Engineer: The target is a DUF3828 domain-containing protein from Alphaproteobacteria.

Target sequence: MRIHALIITLAAAALAACSPPSTQKTEPPAEAGANRAIPDPAAVVSALYAPYIVADAQAPALADAAPWSAQMQADIAAMHTRTGDGDGPSLDFDPIIDAQDFQLSNILATTDAVVEGSHAVVRAQFNNIGEPQVVVYDLVWEDGRWKVDNIRTDEWDMRTIVTTPS

Starting minibinder: MIEELLEEAEELLEEYPDFNDEIVELFFEKIEDYMELIEENEEDGEGSPEYIEELYEKLENALRMFIEYLRYLEELEEAEQ

The two are predicted to dock like this:
Amino acid sequence: MRIHALIITLAAAALAACSPPSTQKTEPPAEAGANRAIPDPAAVVSALYAPYIVADAQAPALADAAPWSAQMQADIAAMHTRTGDGDGPSLDFDPIIDAQDFQLSNILATTDAVVEGSHAVVRAQFNNIGEPQVVVYDLVWEDGRWKVDNIRTDEWDMRTIVTTPS
Amino acid sequence: MIEELLEEAEELLEEYPDFNDEIVELFFEKIEDYMELIEENEEDGEGSPEYIEELYEKLENALRMFIEYLRYLEELEEAEQ
Repeated sequence: MRIHALIITLAAAALAACSPPSTQKTEPPAEAGANRAIPDPAAVVSALYAPYIVADAQAPALADAAPWSAQMQADIAAMHTRTGDGDGPSLDFDPIIDAQDFQLSNILATTDAVVEGSHAVVRAQFNNIGEPQVVVYDLVWEDGRWKVDNIRTDEWDMRTIVTTPS
Repeated sequence: MIEELLEEAEELLEEYPDFNDEIVELFFEKIEDYMELIEENEEDGEGSPEYIEELYEKLENALRMFIEYLRYLEELEEAEQ
């Protein structure tokens, strides 16, 4: 209720009431990804960045930062068991932003590959504190949705870090 | 354009009023923050043109991400049918 009321209020302030939608922009036909009955994996990756763009943003706890695959959930849990409280984990930065500090802009997720509707590769591009970054996501289809199975760049691989004893 | 993106988000939420999870809420907060900042800077005339343009770019980016997420939820809903 409050969320819908807030959007309507903002839309009324930003949109002229009774104005018909502008049809001047022709929608490209290439947005046909919705016709496969397979939800877009890029949307899952893009949504991971929502916590970073709100006022007074804090990075989420790692276990809650993504819809992790069953395997990555298990790998994160095993890492936390090995490192205990107060010991630094093998992963000492936020893999979603490839950094510890953030001021993000121009976030764009692009699907590079989908294999038989069960695995996907998505590339996230963004600027962080004015520097361009690229982070690659491996996703698997589990339990009726896309789950994040791994995160990597040219320099590191999250599963390798999380599963390597320190 | 911002106006068209707002209309698209509104249409999706009207069709799917149950789309209200934590991610949806975060997007609302940020979109509202940017719209308020733009309005304040334009009314006061104190904001630099570069800063106001940056706010519009961030608002557009947030709206595109929000719509992308809403469409993903729509696709999940239809797959459950």

Analyst: All structures and effects on binding here are computed by a model rather than measured.

Engineer: The first step changes the binder's valine 24 to isoleucine and methionine 65 to glycine. What happens?

Analyst: It is a large predicted loss. Met65, in helix 3, rests against the target's Tyr49 and Ile107, while Val24, in helix 2, has no stable contact. The variant cannot be placed reliably on the target. Glycine removes a hydrophobic side chain and tends to destabilize helices, making it the likelier cause, though the mutations are not separated.

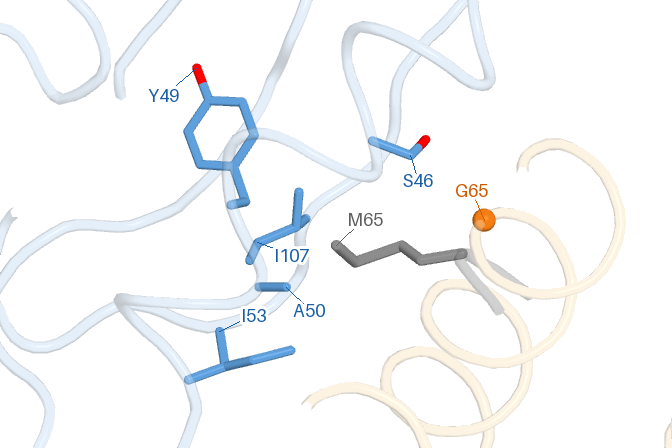
Methionine 65 to glycine near the target's Tyr49 and Ile107, with the old side chain gray, the new residue orange and target residues blue. In every panel, a dashed line is a polar contact in that particular model; the text goes by what most predictions agree on, which may be fewer bonds.

Engineer: What about isoleucine 23 to tryptophan with glutamate 32 to phenylalanine, both in helix 2?

Analyst: That ranks worse than the start. Ile23 touches the target's Ala47. Tryptophan keeps that contact, hydrogen-bonds to its backbone and reaches Leu48, Ala65, Ala66 and Pro67. Position 32, previously unengaged, meets the target's Ile7, Leu10 and Ala11. But the binder shifts: its Leu26 leaves the target's Ala50 and Val54, and its Phe27 leaves Ile53. The new contacts may not repay that lost packing.

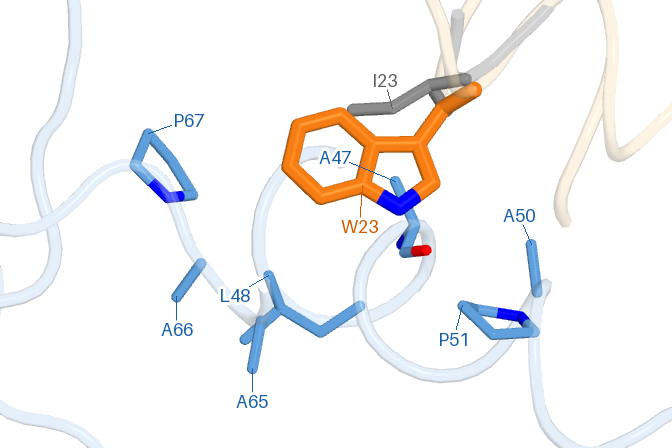
Isoleucine 23 to tryptophan, with the target's Ala47, Leu48 and Ala65 to Pro67.

Engineer: And methionine 35 to alanine, further along helix 2?

Analyst: The modelled interface deteriorates. Met35 has no lasting contact with the target, and the variant has no dependable placement, so contacts do not explain the loss.

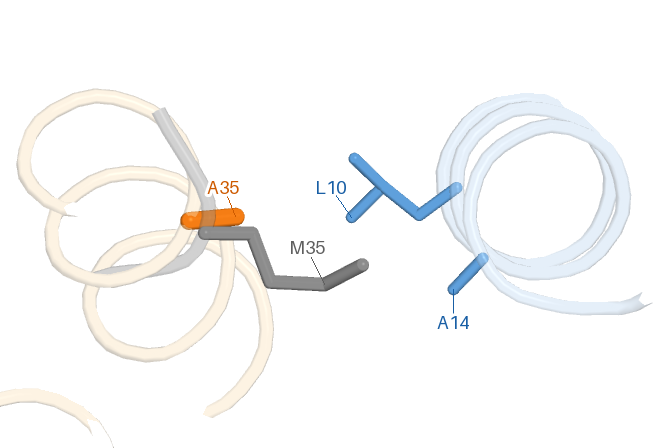
Methionine 35 to alanine, with the target's Leu10 and Ala14.

Engineer: How does methionine 1 to glutamine fare?

Analyst: By the model, it is far less likely to bind. Met1 lies in a loop at the binder's tip with no regular partner on the target. Why the binding arrangement becomes uncertain with glutamine is unclear.

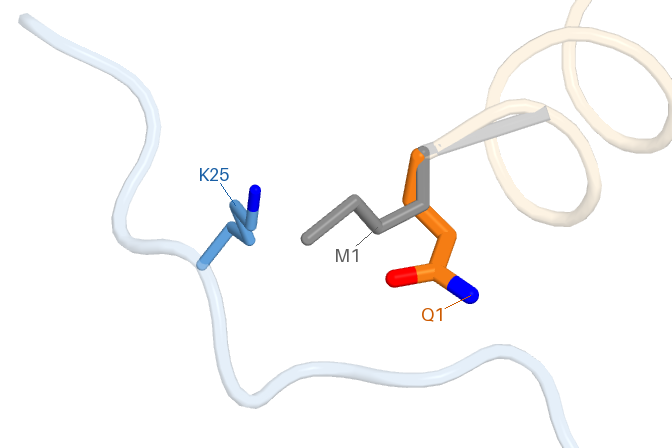
Methionine 1 to glutamine, with the target's Lys25.

Engineer: Next come glutamate 32 to histidine and methionine 35 to glycine.

Analyst: Together they rank far worse. Neither original residue consistently touches the target, and the model finds no convincing fit for the variant. Glycine may loosen helix 2, but the histidine could also contribute.

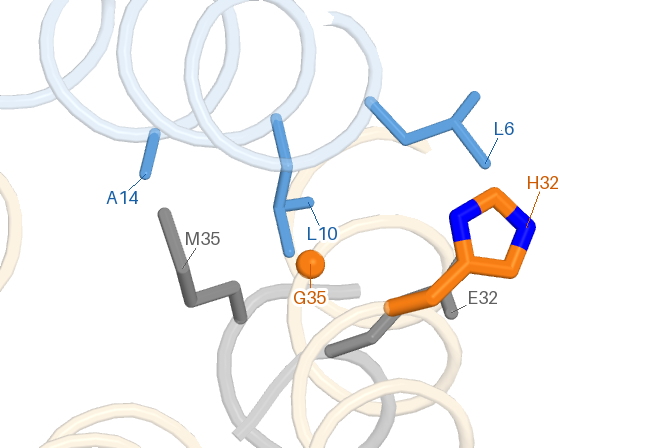
Methionine 35 to glycine and glutamate 32 to histidine, with the target's Leu6, Leu10 and Ala14.

Engineer: What does methionine 1 to tryptophan do?

Analyst: It brings a large predicted loss, with the binder's position unresolved. Both a polar and an aromatic replacement now fare badly at this apparently unengaged site, for reasons the contacts do not reveal.

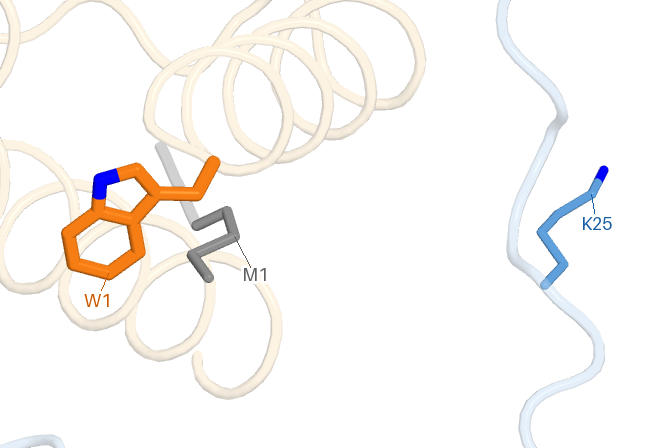
Methionine 1 to tryptophan, with the target's Lys25.

Engineer: And glutamate 25 to isoleucine with phenylalanine 27 to tyrosine, in helix 2?

Analyst: The pair ranks worse, so the start remains the running best. Glu25 has no steady partner, whereas Phe27 sits against the target's Ala50 and Ile53. Tyrosine's hydroxyl may be unwelcome on that nonpolar patch, but with paired mutations and no trustworthy complex, that is only an inference.

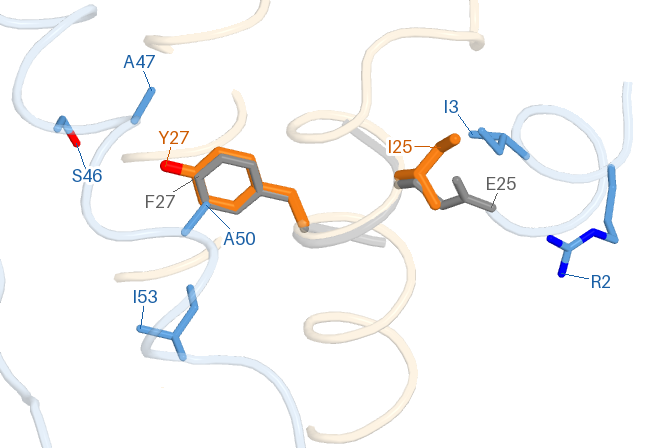
Phenylalanine 27 to tyrosine and glutamate 25 to isoleucine, with target residues including Ile3, Ala50 and Ile53.

Engineer: In helix 3, what follows from glutamate 68 to glutamine and glutamate 75 to aspartate?

Analyst: The modelled interface improves greatly, and both mutations enter the running best. Glu68 puts a negative charge near the target's Asp40. Glutamine is similar in size but neutral, and keeps both the contact with the target's Ala43 and the hydrogen bond to Ser46. The shorter Asp75 still touches the target's Pro39 but gives up a hydrogen bond to the Asp40 backbone.

The binder also shifts. Its Tyr34 replaces its Lys30 in bonding to the target's Ile53 backbone, and Leu26 and Phe27 shed some packing. Relief of charge repulsion is a plausible reason for the gain, although neither mutation appears alone.

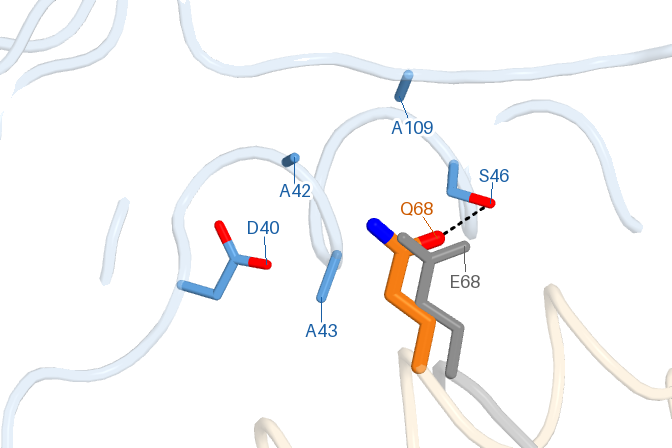
Glutamate 68 to glutamine, with the target's Asp40, Ala43 and Ser46.

Engineer: From that design, what about asparagine 61 to leucine, also in helix 3?

Analyst: That is a predicted loss. Asn61 lies against the target's loop residues Asn106 and Ile107 and hydrogen-bonds to the Ile107 backbone. Leucine's side chain cannot make that bond and touches the target's Ile53 instead. The binder moves, and its Met65 loses Ile107 too. A new salt bridge from its Asp21 to the target's Arg145 apparently does not compensate for releasing the loop.

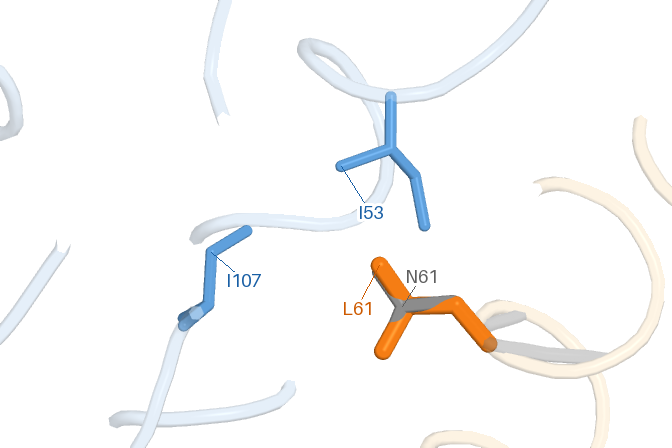
Asparagine 61 to leucine, with the target's Ile53 and Ile107.

Engineer: How about tyrosine 72 to lysine and alanine 79 to leucine, further down that helix?

Analyst: The design ranks far worse. Tyr72 covers the target's Pro39, Ala43 and Val44 and hydrogen-bonds to the Trp146 backbone, while Ala79 has no persistent contact. The variant's placement is too uncertain to read. A flexible, charged lysine probably substitutes poorly for a ring on this nonpolar surface, though this step alone cannot assign the blame.

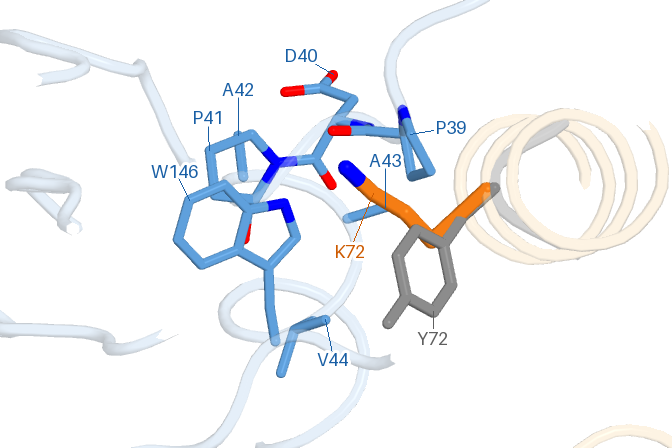
Tyrosine 72 to lysine, with the target's Pro39, Ala43, Val44 and Trp146.

Engineer: And phenylalanine 27 to isoleucine with glutamate 60 to leucine?

Analyst: It is less likely to bind, by the model. Ile27 touches the target's Ala50 as Phe27 does, and position 60, in helix 3, is unengaged either way. However, the binder shifts, its Met65 trades the target's Tyr49 for Ile53, and the bond to the Ile53 backbone passes from the binder's Tyr34 back to Lys30. That rearrangement may be the cost, and either mutation could cause it.

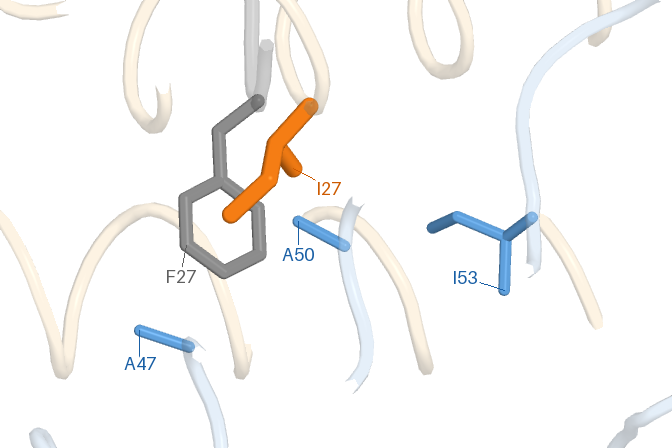
Phenylalanine 27 to isoleucine, with the target's Ala47, Ala50 and Ile53.

Engineer: Suppose phenylalanine 27 to isoleucine comes with tyrosine 72 to phenylalanine.

Analyst: The modelled interface deteriorates sharply, leaving no credible bound arrangement. Phenylalanine keeps the ring at 72 but lacks the hydroxyl for bonding to the target's Trp146 backbone. The loss exceeds that of the previous step, which also contains Ile27, suggesting that the hydroxyl matters without isolating its effect.

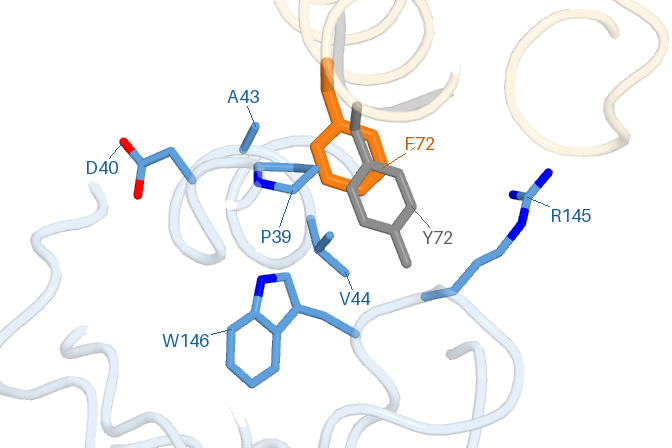
Tyrosine 72 to phenylalanine, with the target's Pro39, Val44 and Trp146.

Engineer: What comes of methionine 35 to glutamine with alanine 79 to leucine?

Analyst: A predicted gain, and both join the running best. Position 35 has no stable contact before or after. Leu79, with some movement of the binder, reaches the target's Pro39 and Trp141, which alanine does not. Extending the hydrophobic face of helix 3 is the visible explanation, though Gln35 may contribute. This also points toward Lys72 as the problem in the earlier pairing with Leu79.

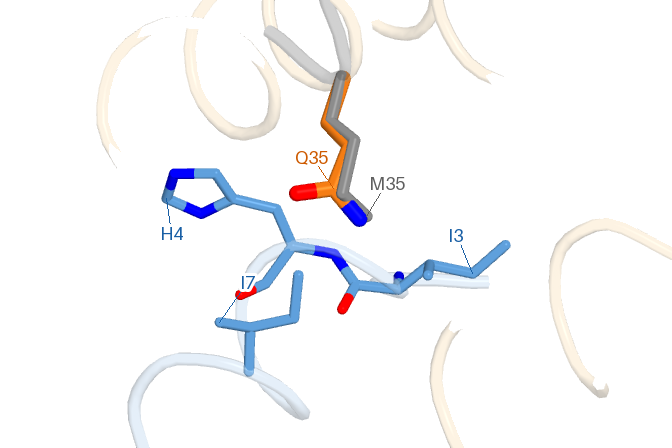
Methionine 35 to glutamine, with the target's Ile3, His4 and Ile7.

Engineer: Next are glutamate 43 to asparagine and asparagine 61 to leucine.

Analyst: They rank worse than the running best. The binder's position 43, in helix 2, holds no contact in either form. Asn61 here bonds to the backbones of the target's Asn106 and Ile107. Leucine again abandons that loop for Ile53, and the binder's Met65 again loses Ile107. Since Leu61 alone shows the same pattern, it is the likely cause.

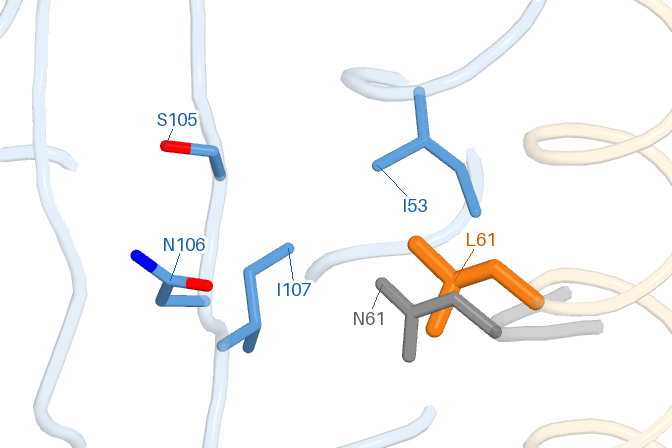
Asparagine 61 to leucine, with the target's Ile53, Asn106 and Ile107.

Engineer: And lysine 30 to alanine, in helix 2?

Analyst: By the model, this is more likely to bind, and it becomes the running best. In the preceding design, Lys30 touches the target's Ile53 and Val54 and bonds to the Ile53 backbone. Alanine loses the bond but keeps the packing. As the binder resettles, its Glu29 meets the target's Val54, and its Asp33 touches Ala55 and hydrogen-bonds to that backbone. A small, helix-friendly side chain may let its neighbours approach more closely.

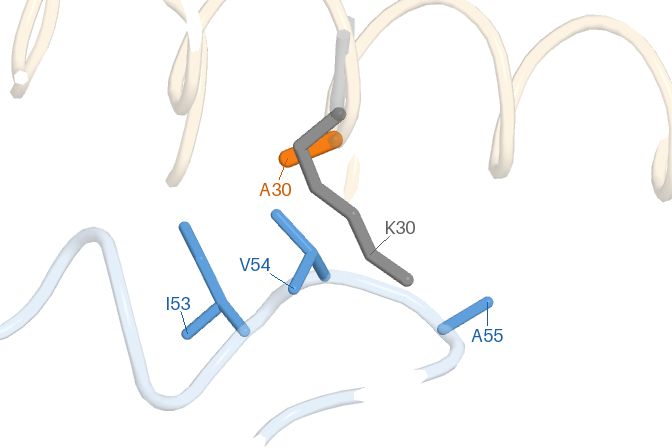
Lysine 30 to alanine, with the target's Ile53, Val54 and Ala55.

Engineer: Which design is best overall?

Analyst: The one combining lysine 30 to alanine, methionine 35 to glutamine, glutamate 68 to glutamine, glutamate 75 to aspartate and alanine 79 to leucine. It ranks far better than the start, and its interface is predicted with confidence.

Final sequence: MIEELLEEAEELLEEYPDFNDEIVELFFEAIEDYQELIEENEEDGEGSPEYIEELYEKLENALRMFIQYLRYLEDLEELEQ

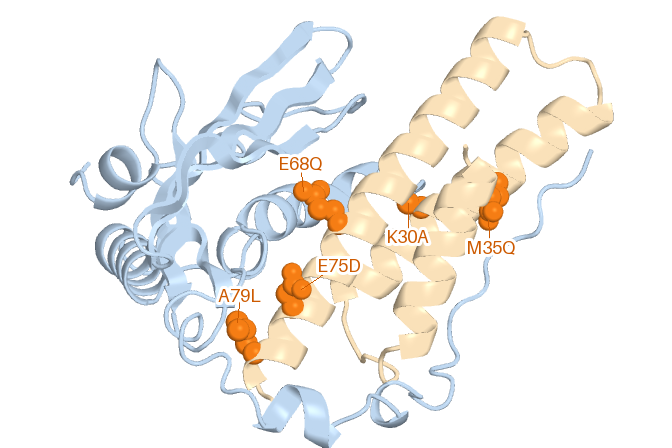
The final complex, with the target pale blue, the binder pale orange and side chains that differ from the start as orange spheres.

Engineer: So what does this target want from a binder?

Analyst: The predictions favor two helices presenting nonpolar surfaces, with polar groups positioned to meet the target's backbone. On helix 2, Ile23, Leu26 and Phe27 cover the target's Ala47, Ala50, Pro51 and Ile53. Alanine is preferred to lysine at 30, with Asp33 and Tyr34 bonding to the target's backbone at Ala55 and Ile53.

On helix 3, they favor an asparagine amide at 61 for the target's Asn106 and Ile107, and a hydrophobic methionine at 65 for its Tyr49, Ile53 and Ile107. Position 68 appears to suit a neutral hydrogen-bonding group, and 72 a tyrosine with both ring and hydroxyl. The binder's Tyr69 covers the target's Ala47, Asp75 meets Pro39, and leucines 76 and 79 lie against Pro39 and Trp141.

The predictions argue against leucine at 61 and, less directly, against negative charge at 68, glycine within the helices, tryptophan at 23, and replacing Phe27 or Tyr72. They also favor keeping Met1 and avoiding alanine at 35, so a residue without target contacts is not necessarily free to change.